# Substitutions in a minibinder against a YaeF/YiiX amidase

The starting design is a 65-residue, three-helix minibinder that lays its first two helices across a largely hydrophobic patch of its target, a permuted papain-like amidase (YaeF/YiiX, C92 family) from Bacillota. The target sequence may represent a single domain.

Target: MYVYLVFSKTGTWLSRVLTLFTGEKYVHTSISLDHDLKTMYSFGRVTPNNPFSAGFIRENFNKGVFLKKSNCECIVYRIKINEIQHAMLINELSRFIAADQFLRYNFLGLFTAAMRIPMRRENHYFCSQFVSELLMKINLLQNPFPPELIKPMDLYHIEGKEEIYQGFTWQYGAASLGNTNRGCVAK

Starting design: GLLEEFWDFLEDQADEFVENLEEDAKNGSKTMEEMLEAVEDFIDEMQEVIEDEYPDLAELDKKNQ

Predicted starting complex, target first:
């Protein structure tokens, strides 16, 4: 079984500001249980047209901000997990799904994490905070910093990950259309 | 419609803010702390603009936060 880590460049104003503070290209991170990335989980823009909407989101490369912003890019990793880790991850995701209407985006926490200043608010998350909490819960991440201090780029260096794709987000979706072991894209 | 124009306005404001912030960083006219304060002020300002123009939309965003 695998968990999938997705790092993306979306071109939103928040991602551009974070790139300015950090110098990193891929500043958005998401998690999925699906090789086809049919559903990715993160915190991000809930209403694609409203640049100030944010919360818990189910993402797909063929929807939302990934369609609104041209030339979105990603790196996709997979990490092997056992059946116990898979069940724990589903349980944690189910808790977020059940609390969806109460979950908020921690806008300031994202930038204060870049400066190593912890800022935790109840039911407020930013993307890498969310992903790191899940990975710590299933024992895939051991980090001296708590989740509210973990930046997207800190997750690049998780041991045991395998890169399975790097490129434009629209090409990944096309590559998965019929058979996930194909790399062919029709456009 | 008017809502699409408002969202375009918000995107334009965000793009202008980022361009100004990028120039401030290039020129060294702001410290990192001052840039963080500018981000905080911008978020607060835009949330107020949303609340003034579309109170129902702002209420929906609060529910989703």
């Amino acid at each position: 079984m695998y968990v999938y880590l997705v790092f993306s460049k979306t071109g939103t104003w928040l991602s551009r500001v974070l790139t300015l503070f950090t110098g990193e290209k891929y500043v958005h991170t998401s998690i999925s249980l699906d090789h086809d990335l049919k559903t990715m989980y993160s915190f991000g823009r809930v209403t694609p047209n409203n640049p100030f909407s944010a919360g818990f989101i189910r993402e797909n490369f063929n929807k939302g901000v990934f369609l609104k912003k041209s030339n979105c890019e990603c790196i996709v990793y997979r990490i092997k997990i056992n059946e116990i880790q898979h069940a724990m991850l589903i349980n944690e995701l189910s808790r977020f799904i059940a609390a969806d209407q109460f979950l908020r985006y921690n806008f300031l926490g994202l930038f204060t994490a870049a400066m190593r200043i912890p800022m935790r608010r109840e039911n407020h998350y930013f993307c890498s905070q969310f992903v790191s909490e899940l990975l710590m819960k299933i024992n895939l991440l051991q980090n001296p910093f708590p989740p509210e201090l973990i930046k997207p780029m800190d997750l690049y260096h998780i041991e045991g990950k395998e890169e399975i794709y790097q490129g434009f987000t629209w090409q990944y979706g096309a590559a998965s259309l019929g058979n996930t072991n194909r790399g062919c894209v029709a456009k | 419609g008017l809502l699409e124009e408002f969202w375009d306005f918000l995107e334009d404001q965000a793009d202008e803010f980022v361009e100004n912030l990028e120039e401030d960083a290039k020129n060294g006219s702001k410290t990192m702390e001052e840039m963080l304060e500018a981000v905080e002020d911008f978020i607060d300002e835009m949330q107020e603009v949303i609340e003034d123009e579309y109170p129902d939309l702002a209420e929906l965003d609060k529910k989703n936060q």

Binder helix 1 runs from the target's N49–F52 loop past W13, R16 and L20. Helix 2 covers target F21, F52, F107, F111 and M115, while helix 3 reaches target N50. All structures here, and every gain, loss or neutral effect, are computational estimates rather than measurements. Each variant is made from and compared with the working design, the best so far.

1. E11Y, L36G and I43V replace a glutamate salt-bridged to target R45 and K69, a leucine against target F111 and M115, and an isoleucine against target W13 and F107. Predicted affinity falls sharply, and the starting design stays. No reliable binding mode emerges. Glycine may remove packing and loosen helix 2, but its effect is not isolated.

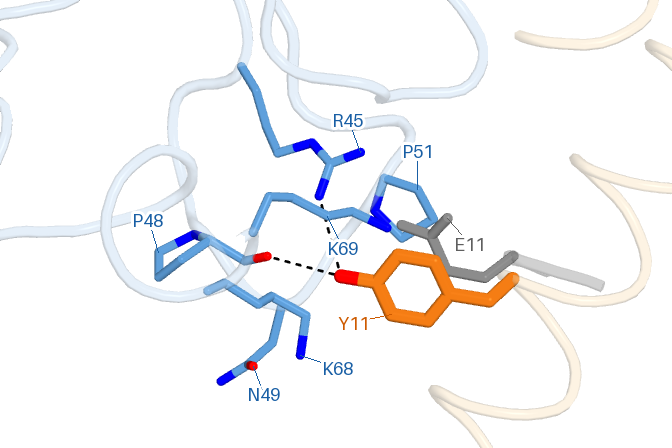
E11Y, with the old side chain gray, the new one orange, and target residues including R45, P51 and K69 blue. Only one of the repeated predictions is pictured each time, with dashes for its possible hydrogen bonds; only those that persist from model to model count as bonds in the text.

2. M32R changes a helix 2 methionine that rests on target F21. This variant comes out ahead in the prediction and becomes the working design. The arginine hydrogen-bonds to the backbone of target F21 and lies against target M115, so it probably helps by combining a polar anchor with packing along its long stem.

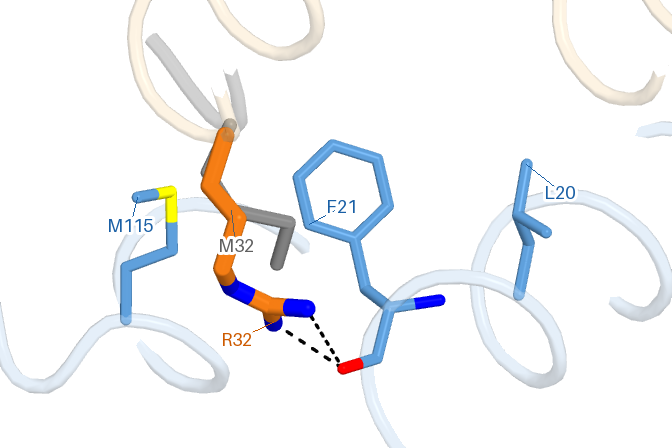
M32R beside target L20, F21 and M115.

3. V18M lengthens a helix 1 side chain that sits against target W13 and R16. It underperforms badly in silico and is dropped. The binder can no longer be placed with confidence, which suggests too little room here for methionine.

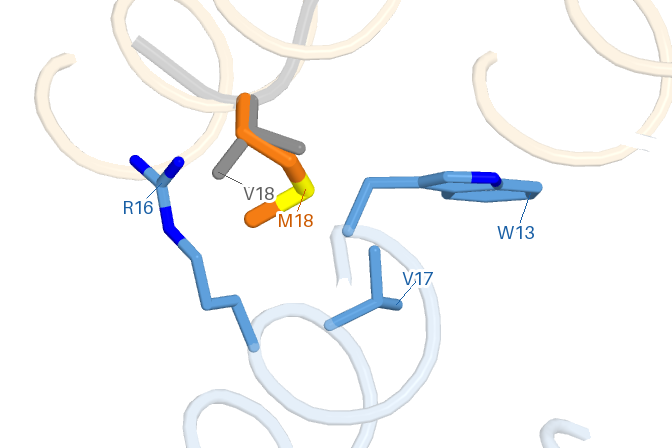
V18M beside target W13, R16 and V17.

4. V18A shortens that same valine, and E19D shortens a neighbor that only grazes target R16. The pair is expected to enhance affinity, and both are kept. A18 retains the valine's partners, D19 forms a salt bridge with target R16, and binder F17 now reaches target W13 and V17. Alanine may let the helix settle closer, though either substitution could contribute.

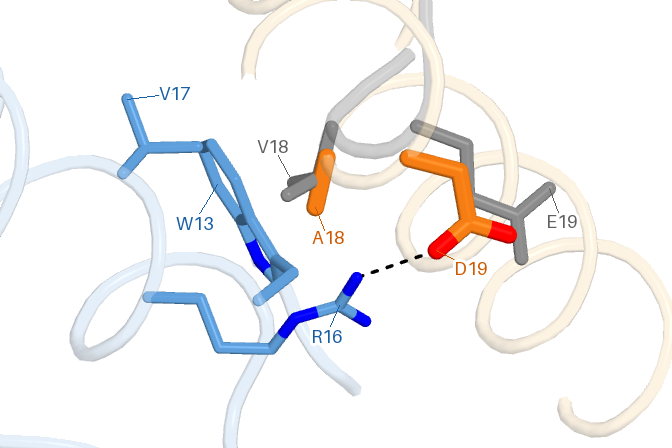
V18A and E19D with target W13, R16 and V17.

5. W7Q, R32L and F42V alter the tryptophan on target N49 and N50, the arginine now bonded to the backbone of target F21 and A114, and the phenylalanine on target W13 and F52. The variant comes out far behind in the prediction and is discarded. Q7 loses target N50, L32 cannot make the backbone bonds, and V42 misses target F52. Any of these losses could matter.

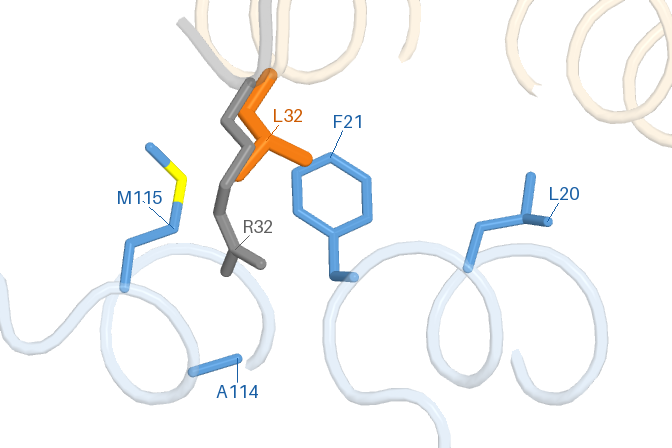
R32L with target F21, A114 and M115.

6. E22P, D61T and K62L replace a glutamate paired with target R16, an aspartate hydrogen-bonded to target N50, and a lysine that brushes target R104. Predicted affinity falls steeply, so none is kept. The model finds no dependable pose. Proline disrupting helix 1 is a plausible cause, although the helix 3 substitutions may share the blame.

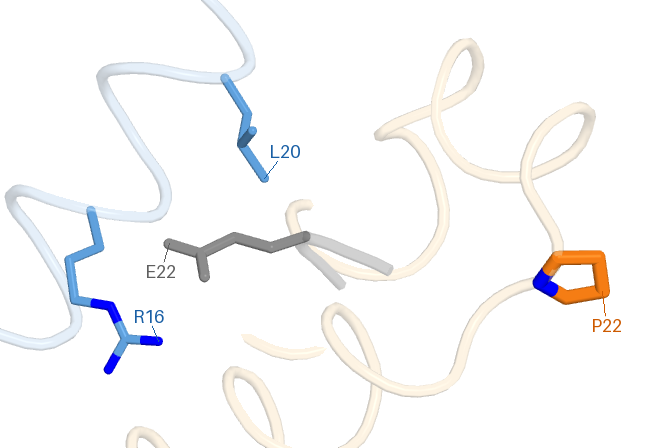
E22P near target R16 and L20, with the variant laid onto the earlier design's pose.

7. E4D, W7Y and E11Y all lie in helix 1, where E4 has no lasting partner, W7 touches target N49 and N50, and E11 pairs with target R45 and K69. The combination outperforms the working design in silico and replaces it. Y7 keeps the tryptophan's contacts, while Y11 packs against target P51 and hydrogen-bonds to target R45 and the P48 backbone. That fit to the loop may outweigh the lost salt bridges. It also suggests that the helix 2 substitutions caused the trouble in variant 1.

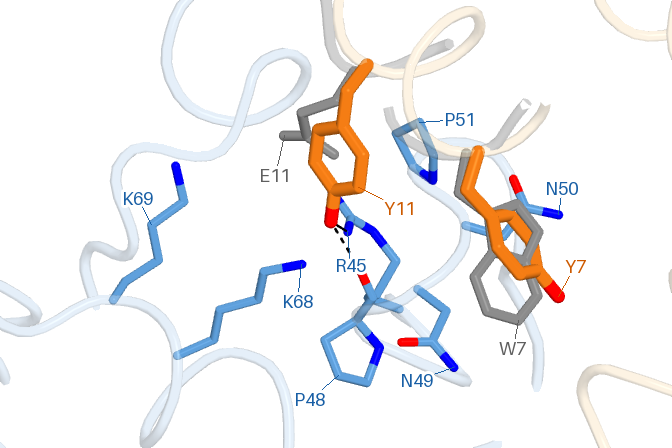
E11Y and W7Y with target R45, P48, N49, N50 and P51.

8. L10M, E33L and D61T change a leucine on target P51 and F52, a glutamate on target M115, and the aspartate nestled among target T47, N50 and S53. Together they are expected to reduce affinity greatly and are set aside. M10 keeps its partners, but L33 hardly reaches target M115. T61 still bonds to target N50 while trading target T47 and S53 for F52, so that bond alone seems insufficient.

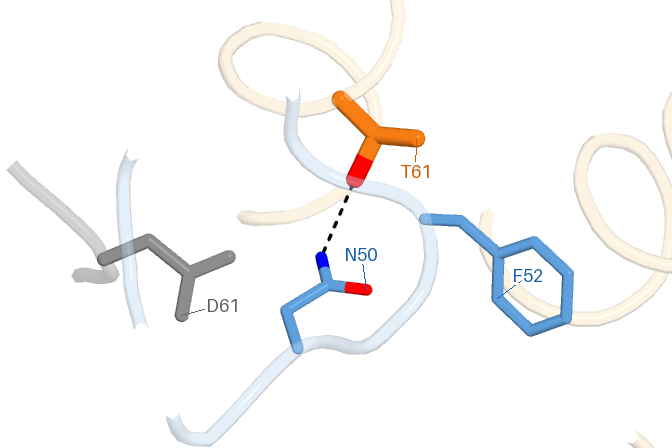
D61T near target N50 and F52, with the old binder laid onto the new pose.

9. D19E, L21M and Q65V affect the aspartate paired with target R16, a leucine on target V17 and L20, and the terminal glutamine on target V46. Predicted affinity is essentially unchanged, and the working design stands. E19 loses the salt bridge, M21 exchanges target L20 for F21, and V65 stays on target V46. These positions appear tolerant, unless opposing effects cancel.

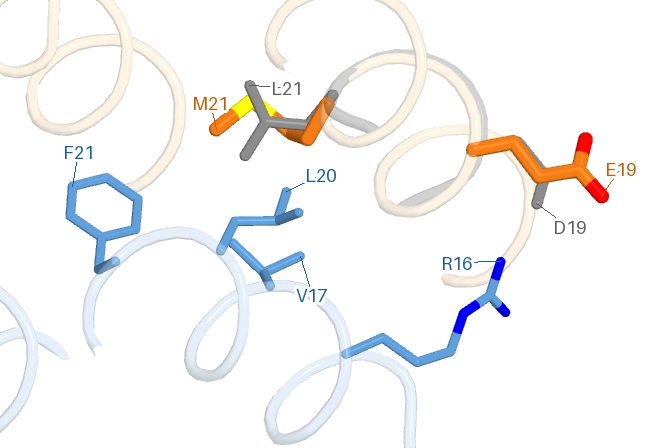
L21M and D19E with target R16, V17, L20 and F21.

10. F42Y, I43V and D61R modify the ring on target W13 and F52, the isoleucine on target F107, and the aspartate at target N50. This variant underperforms by a wide margin in silico and is rejected. Y42 and V43 hold their partners, whereas R61 leaves target N50 and only skims target F52 and R104. A long, positive side chain may suit this site poorly, though altered hydrophobic packing could also contribute.

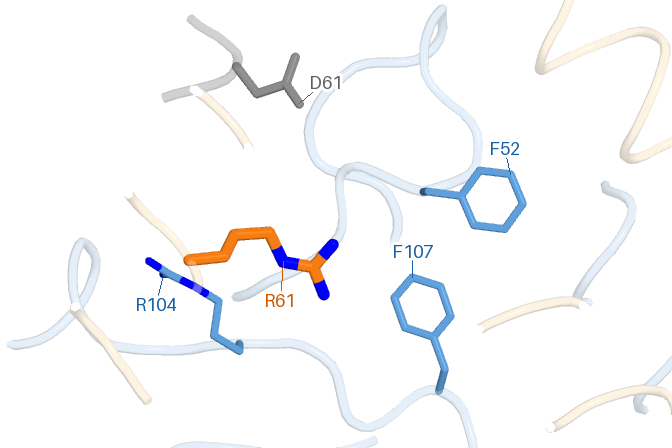
D61R near target F52, R104 and F107, with the old binder laid onto the new pose.

11. Y11W, L36M and D61E replace the tyrosine bonded to target R45 and P48, the leucine among target F21, F111, T112 and M115, and the aspartate at target N50. Predicted affinity falls, and the working design is retained. W11 swaps the tyrosine's hydrogen bonds for one to the backbone of target N49, M36 loses target T112, and E61 keeps its bond. The larger ring or the methionine may fit less well.

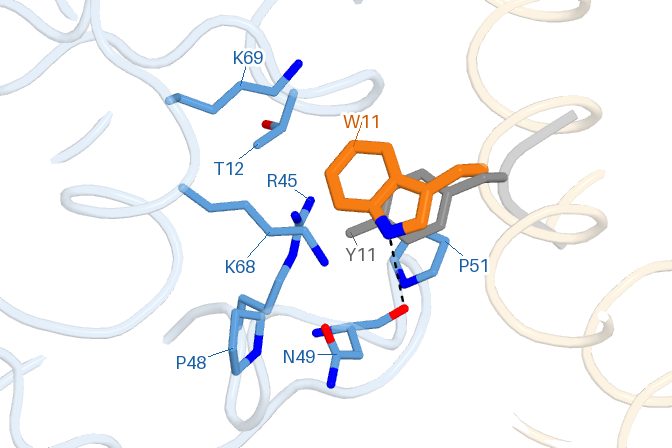
Y11W with target R45, N49, P51 and K69.

12. D61E alone extends the aspartate lying against target T47, N50 and S53. It comes out level in the prediction and is not adopted. Glutamate still touches target T47 and bonds to target N50, so either acid seems to serve. This points to Y11W, L36M or both for the preceding loss.

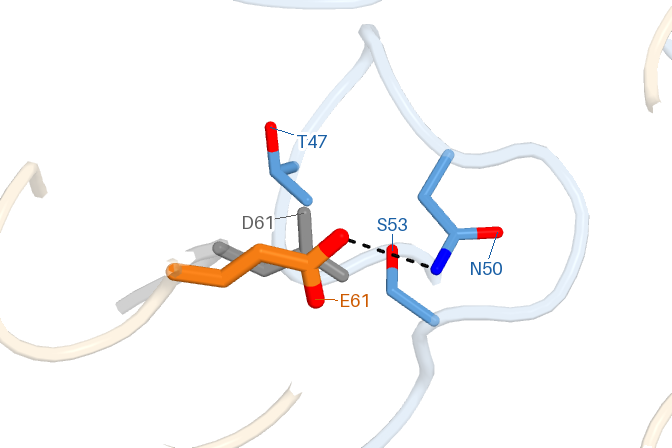
D61E with target T47, N50 and S53.

13. Y11F removes the hydroxyl from the tyrosine that bonds to target R45 and P48. Predicted affinity holds steady, and tyrosine stays. The phenylalanine rests on target N49 and P51 without hydrogen bonds, implying that packing matters more here than the hydroxyl.

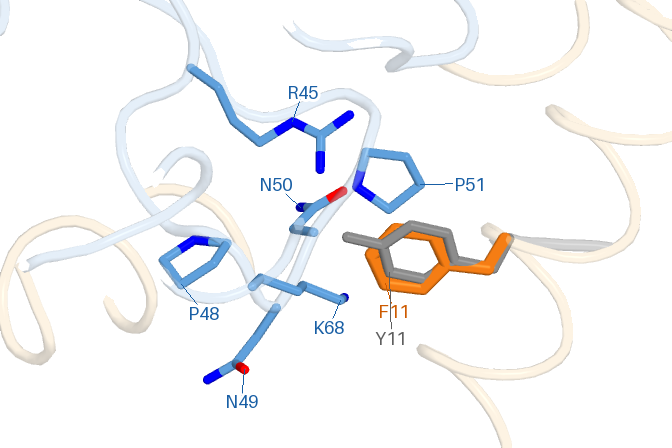
Y11F with target R45, P48, N49 and P51.

14. Y7L and D61S change the ring on target N49 and N50 and the acid bonded to target N50. The pair comes out far behind in the prediction and is dropped. L7 keeps its partners, but S61 touches only target S53. Losing the acid's hold on the loop is a likely cause, though losing the ring may also count.

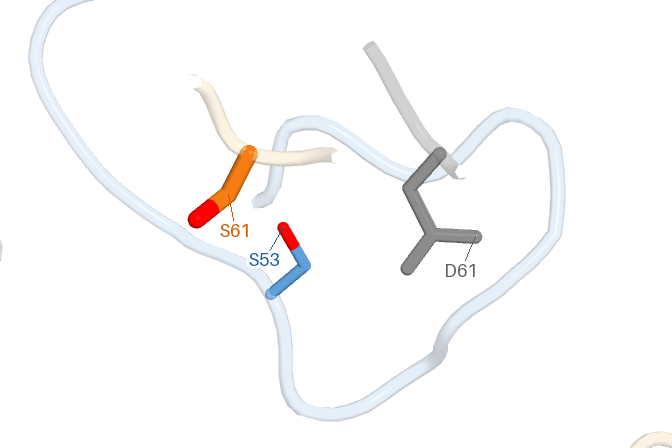
D61S near target S53, with the old binder laid onto the new pose.

15. L36I, I50L and D61F alter the leucine in the patch around target F111, an isoleucine on target F52, and the aspartate at target N50. They are expected to reduce affinity severely, and none carries forward. With no trustworthy pose, contacts cannot explain the result.

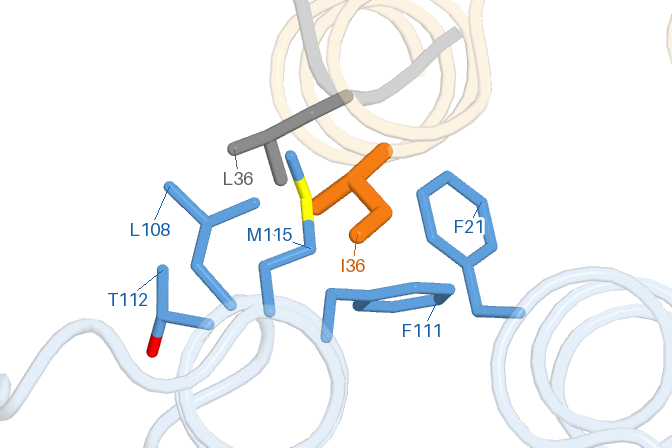
L36I near target F21, F111, T112 and M115, with the variant laid onto the earlier design's pose.

16. Y11L and D19E replace the tyrosine at target R45, P48 and P51 and the aspartate paired with target R16. The variant roughly matches the working design in silico and does not displace it. L11 still covers target P51, while E19 scarcely meets target R16. Again, the tyrosine's hydrogen bonds and this salt bridge look dispensable.

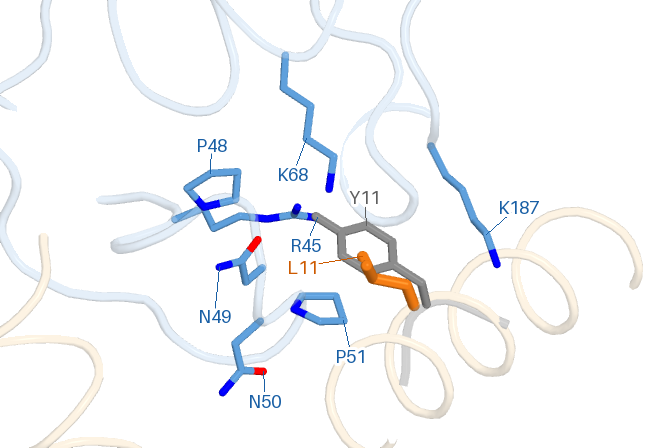
Y11L with target R45, P48, N49 and P51.

The best design overall is variant 7, carrying E4D, W7Y, E11Y, V18A, E19D and M32R. It comes out far ahead of the starting design in the prediction, with a confidently modelled interface.

Final design: GLLDEFYDFLYDQADEFADNLEEDAKNGSKTREEMLEAVEDFIDEMQEVIEDEYPDLAELDKKNQ

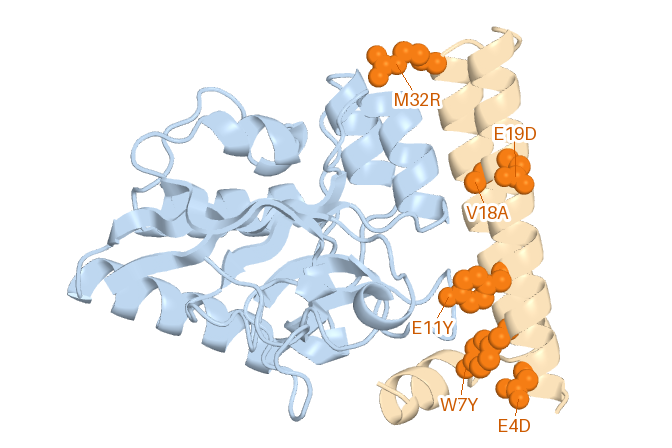
The final complex, with the target pale blue, the binder pale orange, and side chains that differ from the start as orange spheres.

Against this target, the predictions favor a broad hydrophobic face, with binder L10, F17, L36, V39, F42, I43, M46 and I50 covering the surface around target W13, F21, F52, F107 and F111. They favor a small residue at binder position 18 beside target W13, and tyrosine, phenylalanine or leucine at position 11 over target P51. At the polar contacts, they prefer arginine at position 32 for the backbone of target F21, and aspartate or glutamate at position 61 for target N50. Binder D15 and E22 pair with target R16, while position 19 accepts either acid.

The clearest thing to avoid is extra bulk at position 18. Glycine or proline within the contacting helices, a non-acidic residue at 61, a non-aromatic residue at 7, and replacements of binder L36, F42 or I43 also accompany predicted losses, though only ever in combination with other substitutions.